Tuning a minibinder against thiamine-phosphate synthase

The target is thiamine-phosphate synthase from Cytophagales, or possibly one domain of it: MISKLHYISTEKKDKNHLLHIQEACEAGCRWIQLRAKNIETEEYIALAKKAKVITDLHNAILLINDRPDVAKAVNADGVHVGKEDILPSEARAILGEGKIVGGTANTIEDIQRLYDFGVDYIGLGPFRFTQTKKKLSPILGLEGYQSLLDECKSRGIDTPIIAIGGIETKDVESILATGIYGVAVSGLIANAEHPGKVVSALEQELQHQTTI

The starting design is a minibinder of 74 residues: MSSRERLEERTKEIYEKYRDSITSPEDLNEFLLLLVDNGLDVTDDPEEQEEYLEEVKELGREIRERIERRRRRR

Predicted starting complex, target first:
Amino acid sequence: MISKLHYISTEKKDKNHLLHIQEACEAGCRWIQLRAKNIETEEYIALAKKAKVITDLHNAILLINDRPDVAKAVNADGVHVGKEDILPSEARAILGEGKIVGGTANTIEDIQRLYDFGVDYIGLGPFRFTQTKKKLSPILGLEGYQSLLDECKSRGIDTPIIAIGGIETKDVESILATGIYGVAVSGLIANAEHPGKVVSALEQELQHQTTI
Amino acid sequence: MSSRERLEERTKEIYEKYRDSITSPEDLNEFLLLLVDNGLDVTDDPEEQEEYLEEVKELGREIRERIERRRRRR
């Protein structure tokens, strides 16, 4: 029951996480990850409670980035953890078996590790350039995705893999052709003049690849 | 006055103040978040907070449907 379209929240000077989430849900997104950085626990919980009201209003899934304790405190649907965050096994212990746990991967070794932990999905990236100052992960592109997905097949790894990092609508068909299950986006929707049209186009592309 | 009674009174007060100005999704978002902040300030009982948040969500669905009906009548 992993969605093929993940929206990851952002904030800008004039628009906070909550407004972005509300607009994404109005546009048709139903899988939302709240990703707030440089925020204290108490403030993150308050933000997540508000986000949960918005996502529940739209019957959307809410995941919390990095913090399973915050996800538990607000009864979110799950968590997504990065490589420098709490281990997926520790997140599962906090949240319980009925909650979603996703993890970040950049390499086949990361994918294998997450598979062995039993995560519900893997976020694999970056597909394209990302503005992460301390991140040195190589850009994967289509060739990287193809190589990694071929290796997953040979190892029998069938965990849903979500492409992430600089993805645009035009990329989706090619990305899915590699065996990727779905895509995660942020700015593509958040900065769109017509978010509903962008979401519709993405979903149309994501559905067309089920026969390939 | 019980916390439940304070929540009800404050919710009614806020709703009456803003009801005629909620005409867009942005207005609804601001209104619902104001109700959430009010509830978190009135009670620290987790069960009471959860019950209140469900009431806020229910009210939000009703107002959202009203806004959508208005937009369809062009």

The site is a helical surface on the target, where hydrophobic L18, L19, A46, V53, I54 and L57 lie among polar and charged Q22, E26, K49, K50, D56 and H58. The binder meets it with its second and third helices. All structures and binding effects here are computational predictions, with no experimental measurements behind them. Each trial mutates the best design so far, called the baseline, and is judged against it.

Trial 1. Problem: Is V36→W/R64→H predicted to be beneficial, detrimental or neutral? Solution: Detrimental, so the starting design remains the baseline. There, binder V36 on helix 2 only grazes target K50 and V53. Binder R64 on helix 3 rests against target L57 and H58 and hydrogen-bonds to the L57 backbone, though it also sits near the target's like-charged R30. The variant has no reliably modelled position on the target. Tryptophan may be too bulky, or histidine too short to replace arginine, but this trial cannot separate the two.

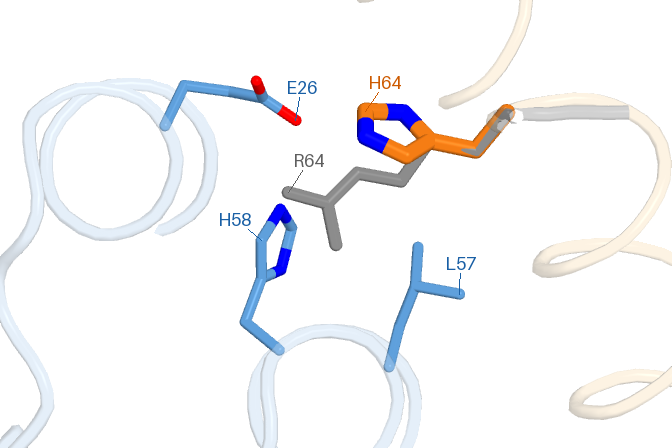
R64→H with the variant laid onto the earlier design's pose, showing the old side chain in gray, the new one in orange and target E26, L57 and H58 in blue. Here and below, any dashes link polar atoms that lie close in one sampled model; only those that persist from model to model count as bonds in the text.

Trial 2. Problem: How is the N29→E/E51→R variant expected to bind compared with the baseline? Solution: It is predicted to bind more weakly, and both mutations are dropped. Binder N29 on helix 2 lies against target Q22, while binder E51 on helix 3 has no stable contact. The variant's placement is too uncertain to reveal new contacts. One possibility is that a negative charge at position 29 suits the partly hydrophobic surface poorly, though E51→R could also contribute.

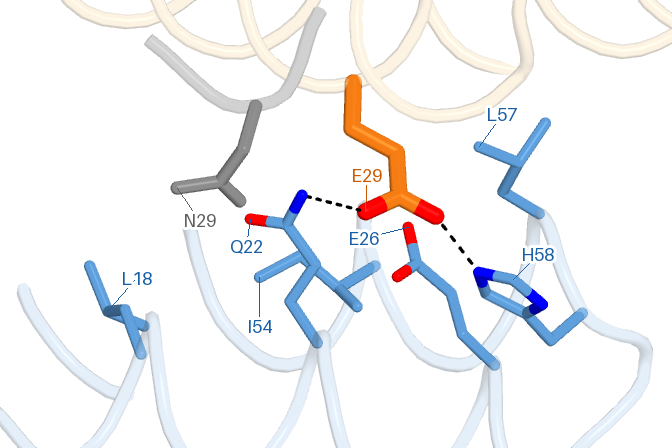
N29→E, shown with target L18, Q22, E26, I54, L57 and H58.

Trial 3. Problem: Is the D41→E version a better binder than the baseline? Solution: Yes, it is predicted to be better, and it becomes the new baseline. The mutation lengthens a helix 2 side chain by one carbon and keeps its charge. Neither version holds a contact with the target, although elsewhere binder P25 now touches target E26. The effect may be indirect, and the contacts do not clearly explain it.

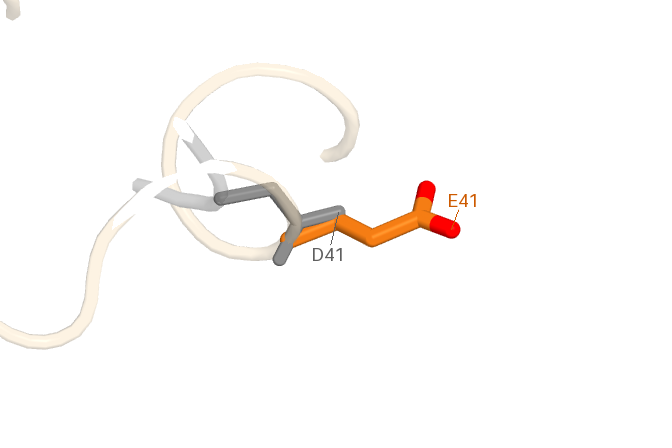
D41→E, with no target residue near enough to draw.

Trial 4. Problem: Which better describes the L33→A variant, a stronger binder than the baseline or a weaker one? Solution: A far stronger one in the prediction, so the mutation is kept. Binder L33 on helix 2 touches target K50 and I54, whereas alanine reaches only K50. The surrounding contacts shift too: binder R61 settles against target L57, binder L28 and R64 stop packing there, and R64 gains a hydrogen bond to target H58. Leucine probably crowds this spot, and trimming it may let the helices seat better.

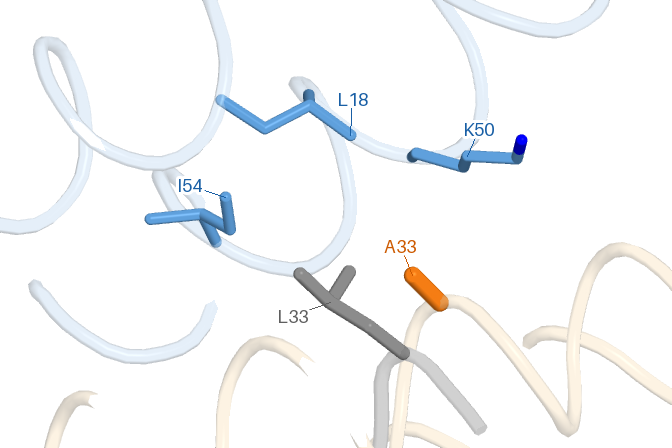
L33→A beside target L18, K50 and I54.

Trial 5. Problem: True or false: relative to the baseline, E26→R/R64→K would favor binding? Solution: True, as computed, and both mutations carry forward. Binder E26 on helix 2 touches target L19 but sits near the target's negative E23. Arginine keeps the L19 contact and removes that pairing of like charges. On helix 3, binder K64 still leans on target H58 but lacks arginine's hydrogen bonds to H58 and the L57 backbone. Relief of repulsion plausibly outweighs those losses, although neither mutation is tested alone.

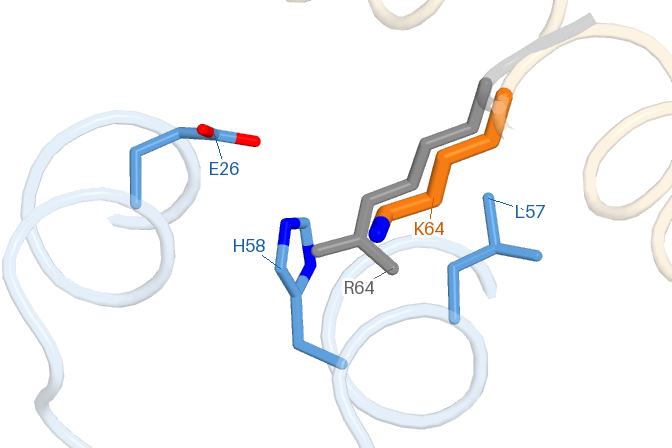
R64→K, shown with target E26, L57 and H58.

Trial 6. Problem: What does D37→S/L40→N do to affinity for the target? Solution: It sharply lowers predicted affinity, and the baseline stands. On helix 2, binder D37 forms a salt bridge with target K50, and binder L40 covers target A46. The variant cannot be placed with confidence, so any explanation rests on the old contacts. Serine has no charge to pair with lysine, and asparagine is a polar substitute for a hydrophobic contact. Either change, or both, could account for the drop.

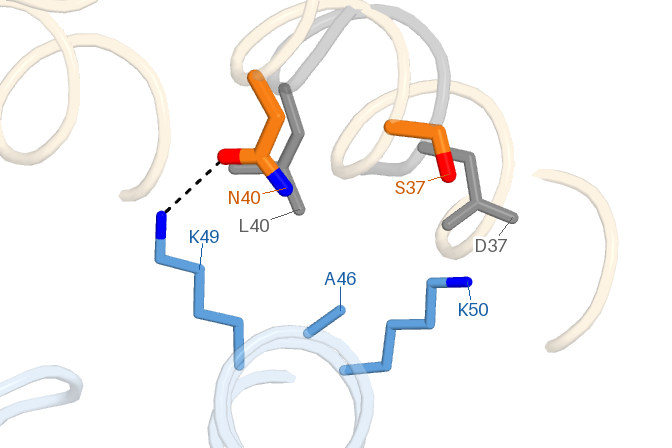
D37→S/L40→N beside target A46, K49 and K50.

Trial 7. Problem: Which label fits V36→Y: beneficial, detrimental or neutral? Solution: Strongly detrimental to predicted binding, so valine stays. In the baseline, binder V36 sits against target K50, while the tyrosine variant yields no dependable binding arrangement. A large aromatic ring probably does not fit between the helices here. That reading also fits the tryptophan in trial 1, and this time there is no second mutation to cloud it.

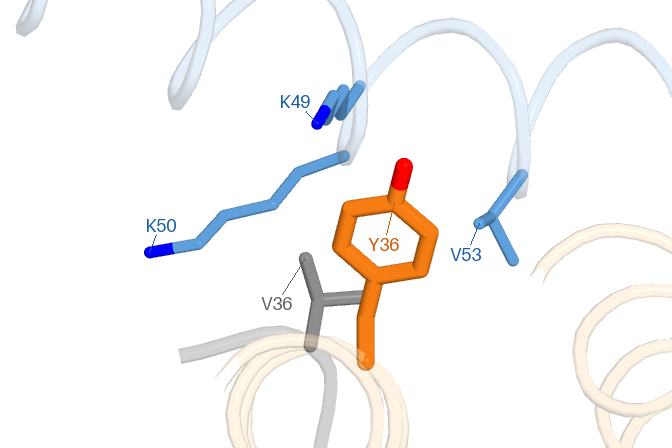
V36→Y, shown with target K49, K50 and V53.

Trial 8. Problem: How does the P25→G/N29→M variant bind compared with the baseline? Solution: It is modelled to bind more tightly and takes over as the baseline. On helix 2, binder P25 rests on target E26, whereas glycine only brushes target Q22 and E26. Binder N29 touches just Q22, but methionine also reaches the target's L18, L19 and I54. Binder D37 adds packing against target K50 as well. A flexible, nonpolar side chain spreading over a hydrophobic patch is the likeliest explanation, but the gain belongs to the pair of mutations.

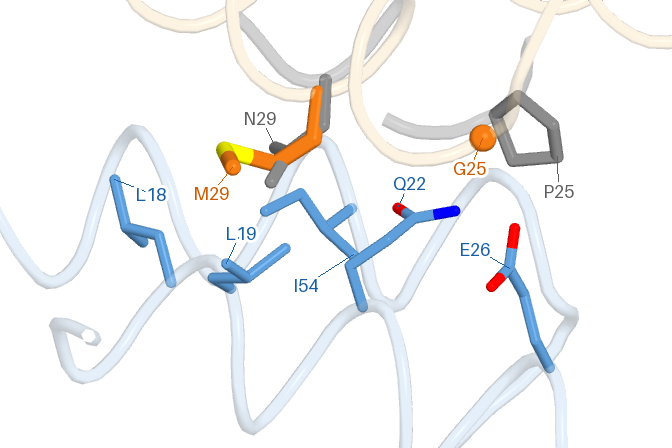
P25→G/N29→M beside target L18, L19, Q22, E26 and I54.

Trial 9. Problem: Would M29→E/D37→Q make a better binder than the baseline? Solution: No, it is predicted to be a far poorer one and is set aside. Binder E29 still touches target L18, Q22 and I54, but it loses L19 and puts a charge against nonpolar side chains. Binder Q37 stays against target K50, with a hydrogen bond replacing the salt bridge. Most contacts survive, which suggests that their chemistry matters: shielding a carboxylate from water is costly, and an amide cannot balance lysine's charge. Each mutation's share is unknown.

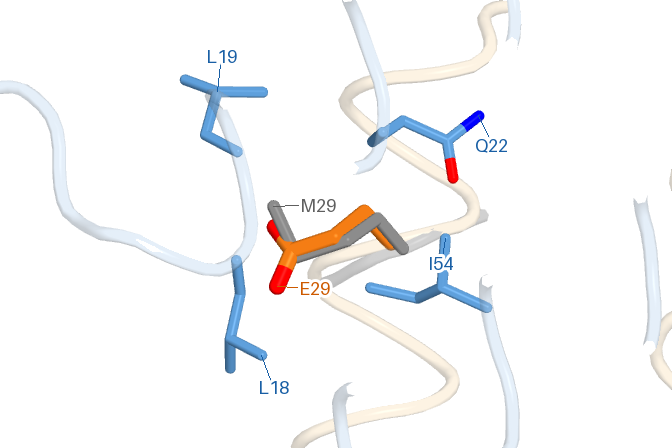
M29→E among target L18, L19, Q22 and I54.

Trial 10. Problem: Is the Q49→L/R74→Q variant a stronger binder than the baseline, or a weaker one? Solution: Neither; predicted binding is about the same, and the baseline stays. Binder Q49 on helix 3 hydrogen-bonds to target K49, and leucine packs against that lysine instead. Binder position 74, in a loop, has no lasting contact in either form. Elsewhere, binder L40 gains packing on target K49 as binder L53 loses it, and binder D37 loses its packing on target K50. These exchanges may roughly cancel.

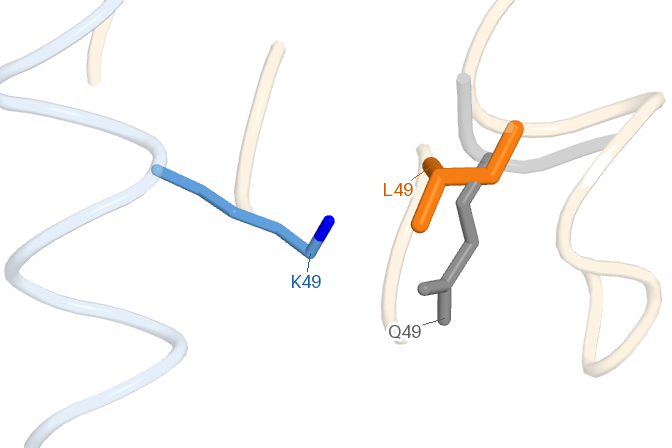
Q49→L next to target K49.

Trial 11. Problem: True or false: Q49→L on its own would favor binding relative to the baseline? Solution: False; computed binding is essentially unaffected, and glutamine stays. The hydrogen bond to target K49 again gives way to packing, with the same shifts at binder D37, L40 and L53. Lysine has a charged tip on a hydrocarbon stem, which may be why it accepts either partner. The result also suggests that R74→Q hides no effect in trial 10.

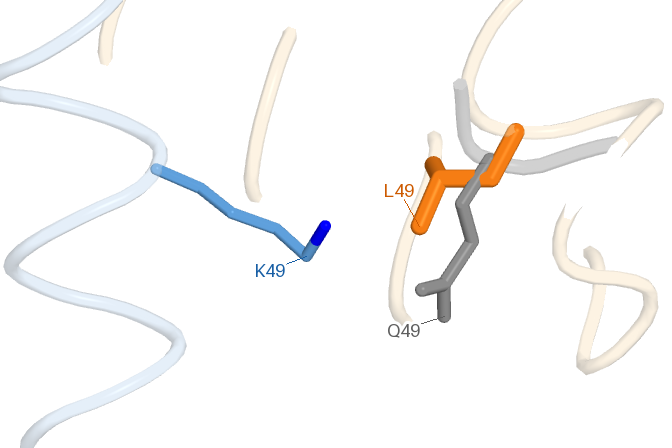
Q49→L as a single mutation, with target K49.

Trial 12. Problem: What happens to affinity with E9→R/L34→I? Solution: Predicted affinity is about unchanged, and neither mutation is kept. Binder position 9 is on helix 1 and position 34 is on helix 2, and neither engages the target steadily before or after. Even a charge reversal seems to matter little at this spot away from the interface.

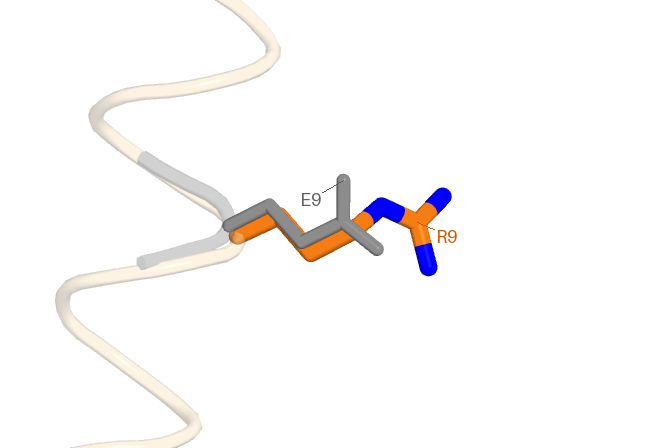
E9→R, with no target residue close enough to show.

Trial 13. Problem: Is L34→I alone beneficial, detrimental or neutral? Solution: Neutral in the prediction, so the baseline holds. Leucine and isoleucine are hydrophobic and equal in size, and neither makes a stable target contact here. Binder D37 loses its packing against target K50 at no evident cost, perhaps because the salt bridge is the more important part of that interaction.

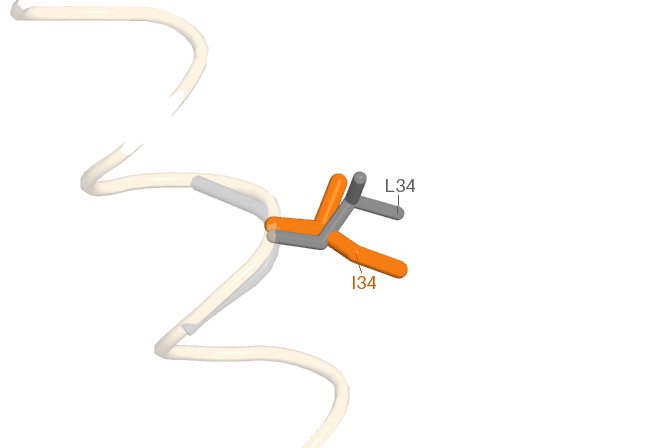
L34→I, with no target residue within drawing range.

Trial 14. Problem: Compared with the baseline, how does the A33→Y variant bind? Solution: It is predicted to bind far more weakly, and alanine stays. Binder A33 touches target K50, and tyrosine extends to target L18 and I54 too. Meanwhile, binder M29 loses target L18 and L19 and picks up L57. Binder D37 loses packing on target K50, binder L40 gains it on target K49, and binder K57 comes near the target's like-charged K52. The ring appears to displace methionine and shift the interface. As in trial 4, the larger residue touches more of the target while the design fares worse.

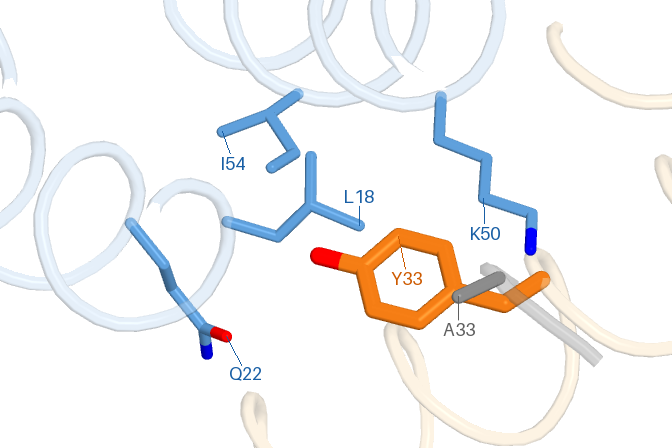
A33→Y beside target L18, Q22, K50 and I54.

Trial 15. Problem: Does Y18→R give a better binder than the baseline? Solution: No, the two are predicted to be on par, and the mutation is not adopted. Binder position 18 on helix 1 has no persistent target contact as either tyrosine or arginine. Binder D37 again loses its packing on target K50 without apparent consequence.

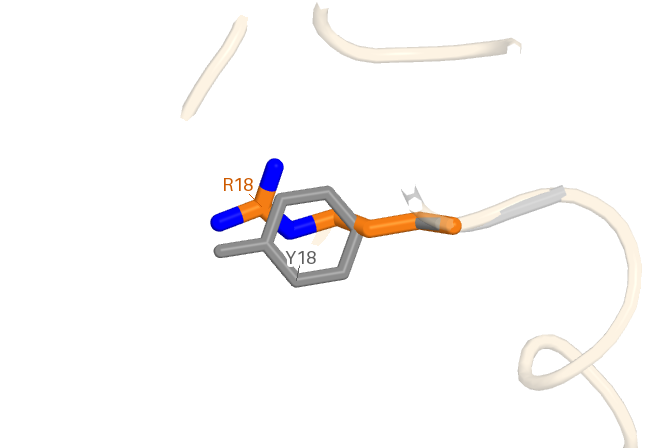
Y18→R, with no target residue near enough to appear.

The best design overall comes from trial 8 and carries P25→G/E26→R/N29→M/L33→A/D41→E/R64→K. Its interface is modelled with confidence, and it is predicted to bind far better than the start.

Its sequence is: MSSRERLEERTKEIYEKYRDSITSGRDLMEFLALLVDNGLEVTDDPEEQEEYLEEVKELGREIKERIERRRRRR

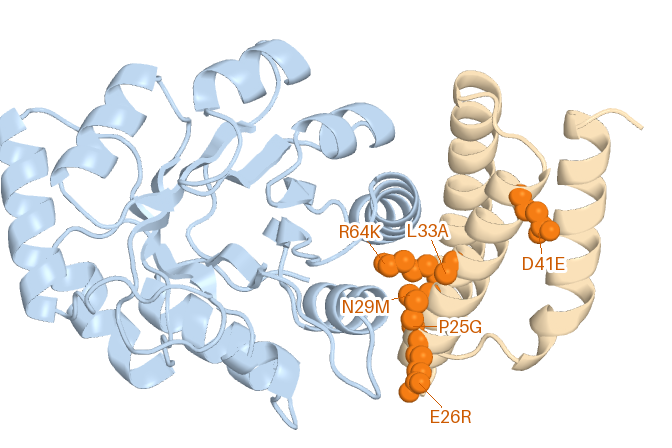
The whole final complex, with the target in pale blue, the binder in pale orange and the side chains that differ from the start as orange spheres.

So what does this target want from a binder? On helix 2, the predictions favor a flexible hydrophobic residue at position 29, where methionine spans target L18, L19, Q22 and I54. They favor compact side chains facing target K50, namely alanine at 33 and valine at 36, with a negative D37 to form the salt bridge. Binder L40 covers target A46, and binder R26 touches target L19 without repelling target E23. The evidence is clearest at 33 and 36, since positions 26, 29, 37 and 40 change only alongside other mutations.

On helix 3, binder Q49 and L53 meet target K49, and leucine serves about as well as glutamine at 49. Long, positive side chains cover the rest: binder K57 lies on target V53 and forms a salt bridge with target D56, while binder R61 and K64 rest on target L57 and H58, respectively. Binder positions 53, 57 and 61 are never mutated, nor is binder L32, which touches target V53, so their preferences remain untested.

Above all, the predictions argue against bulk at binder position 33 and aromatic rings at 36. More tentatively, they disfavor a negative charge at 26 or 29, loss of the charge at 37, and a polar residue at 40.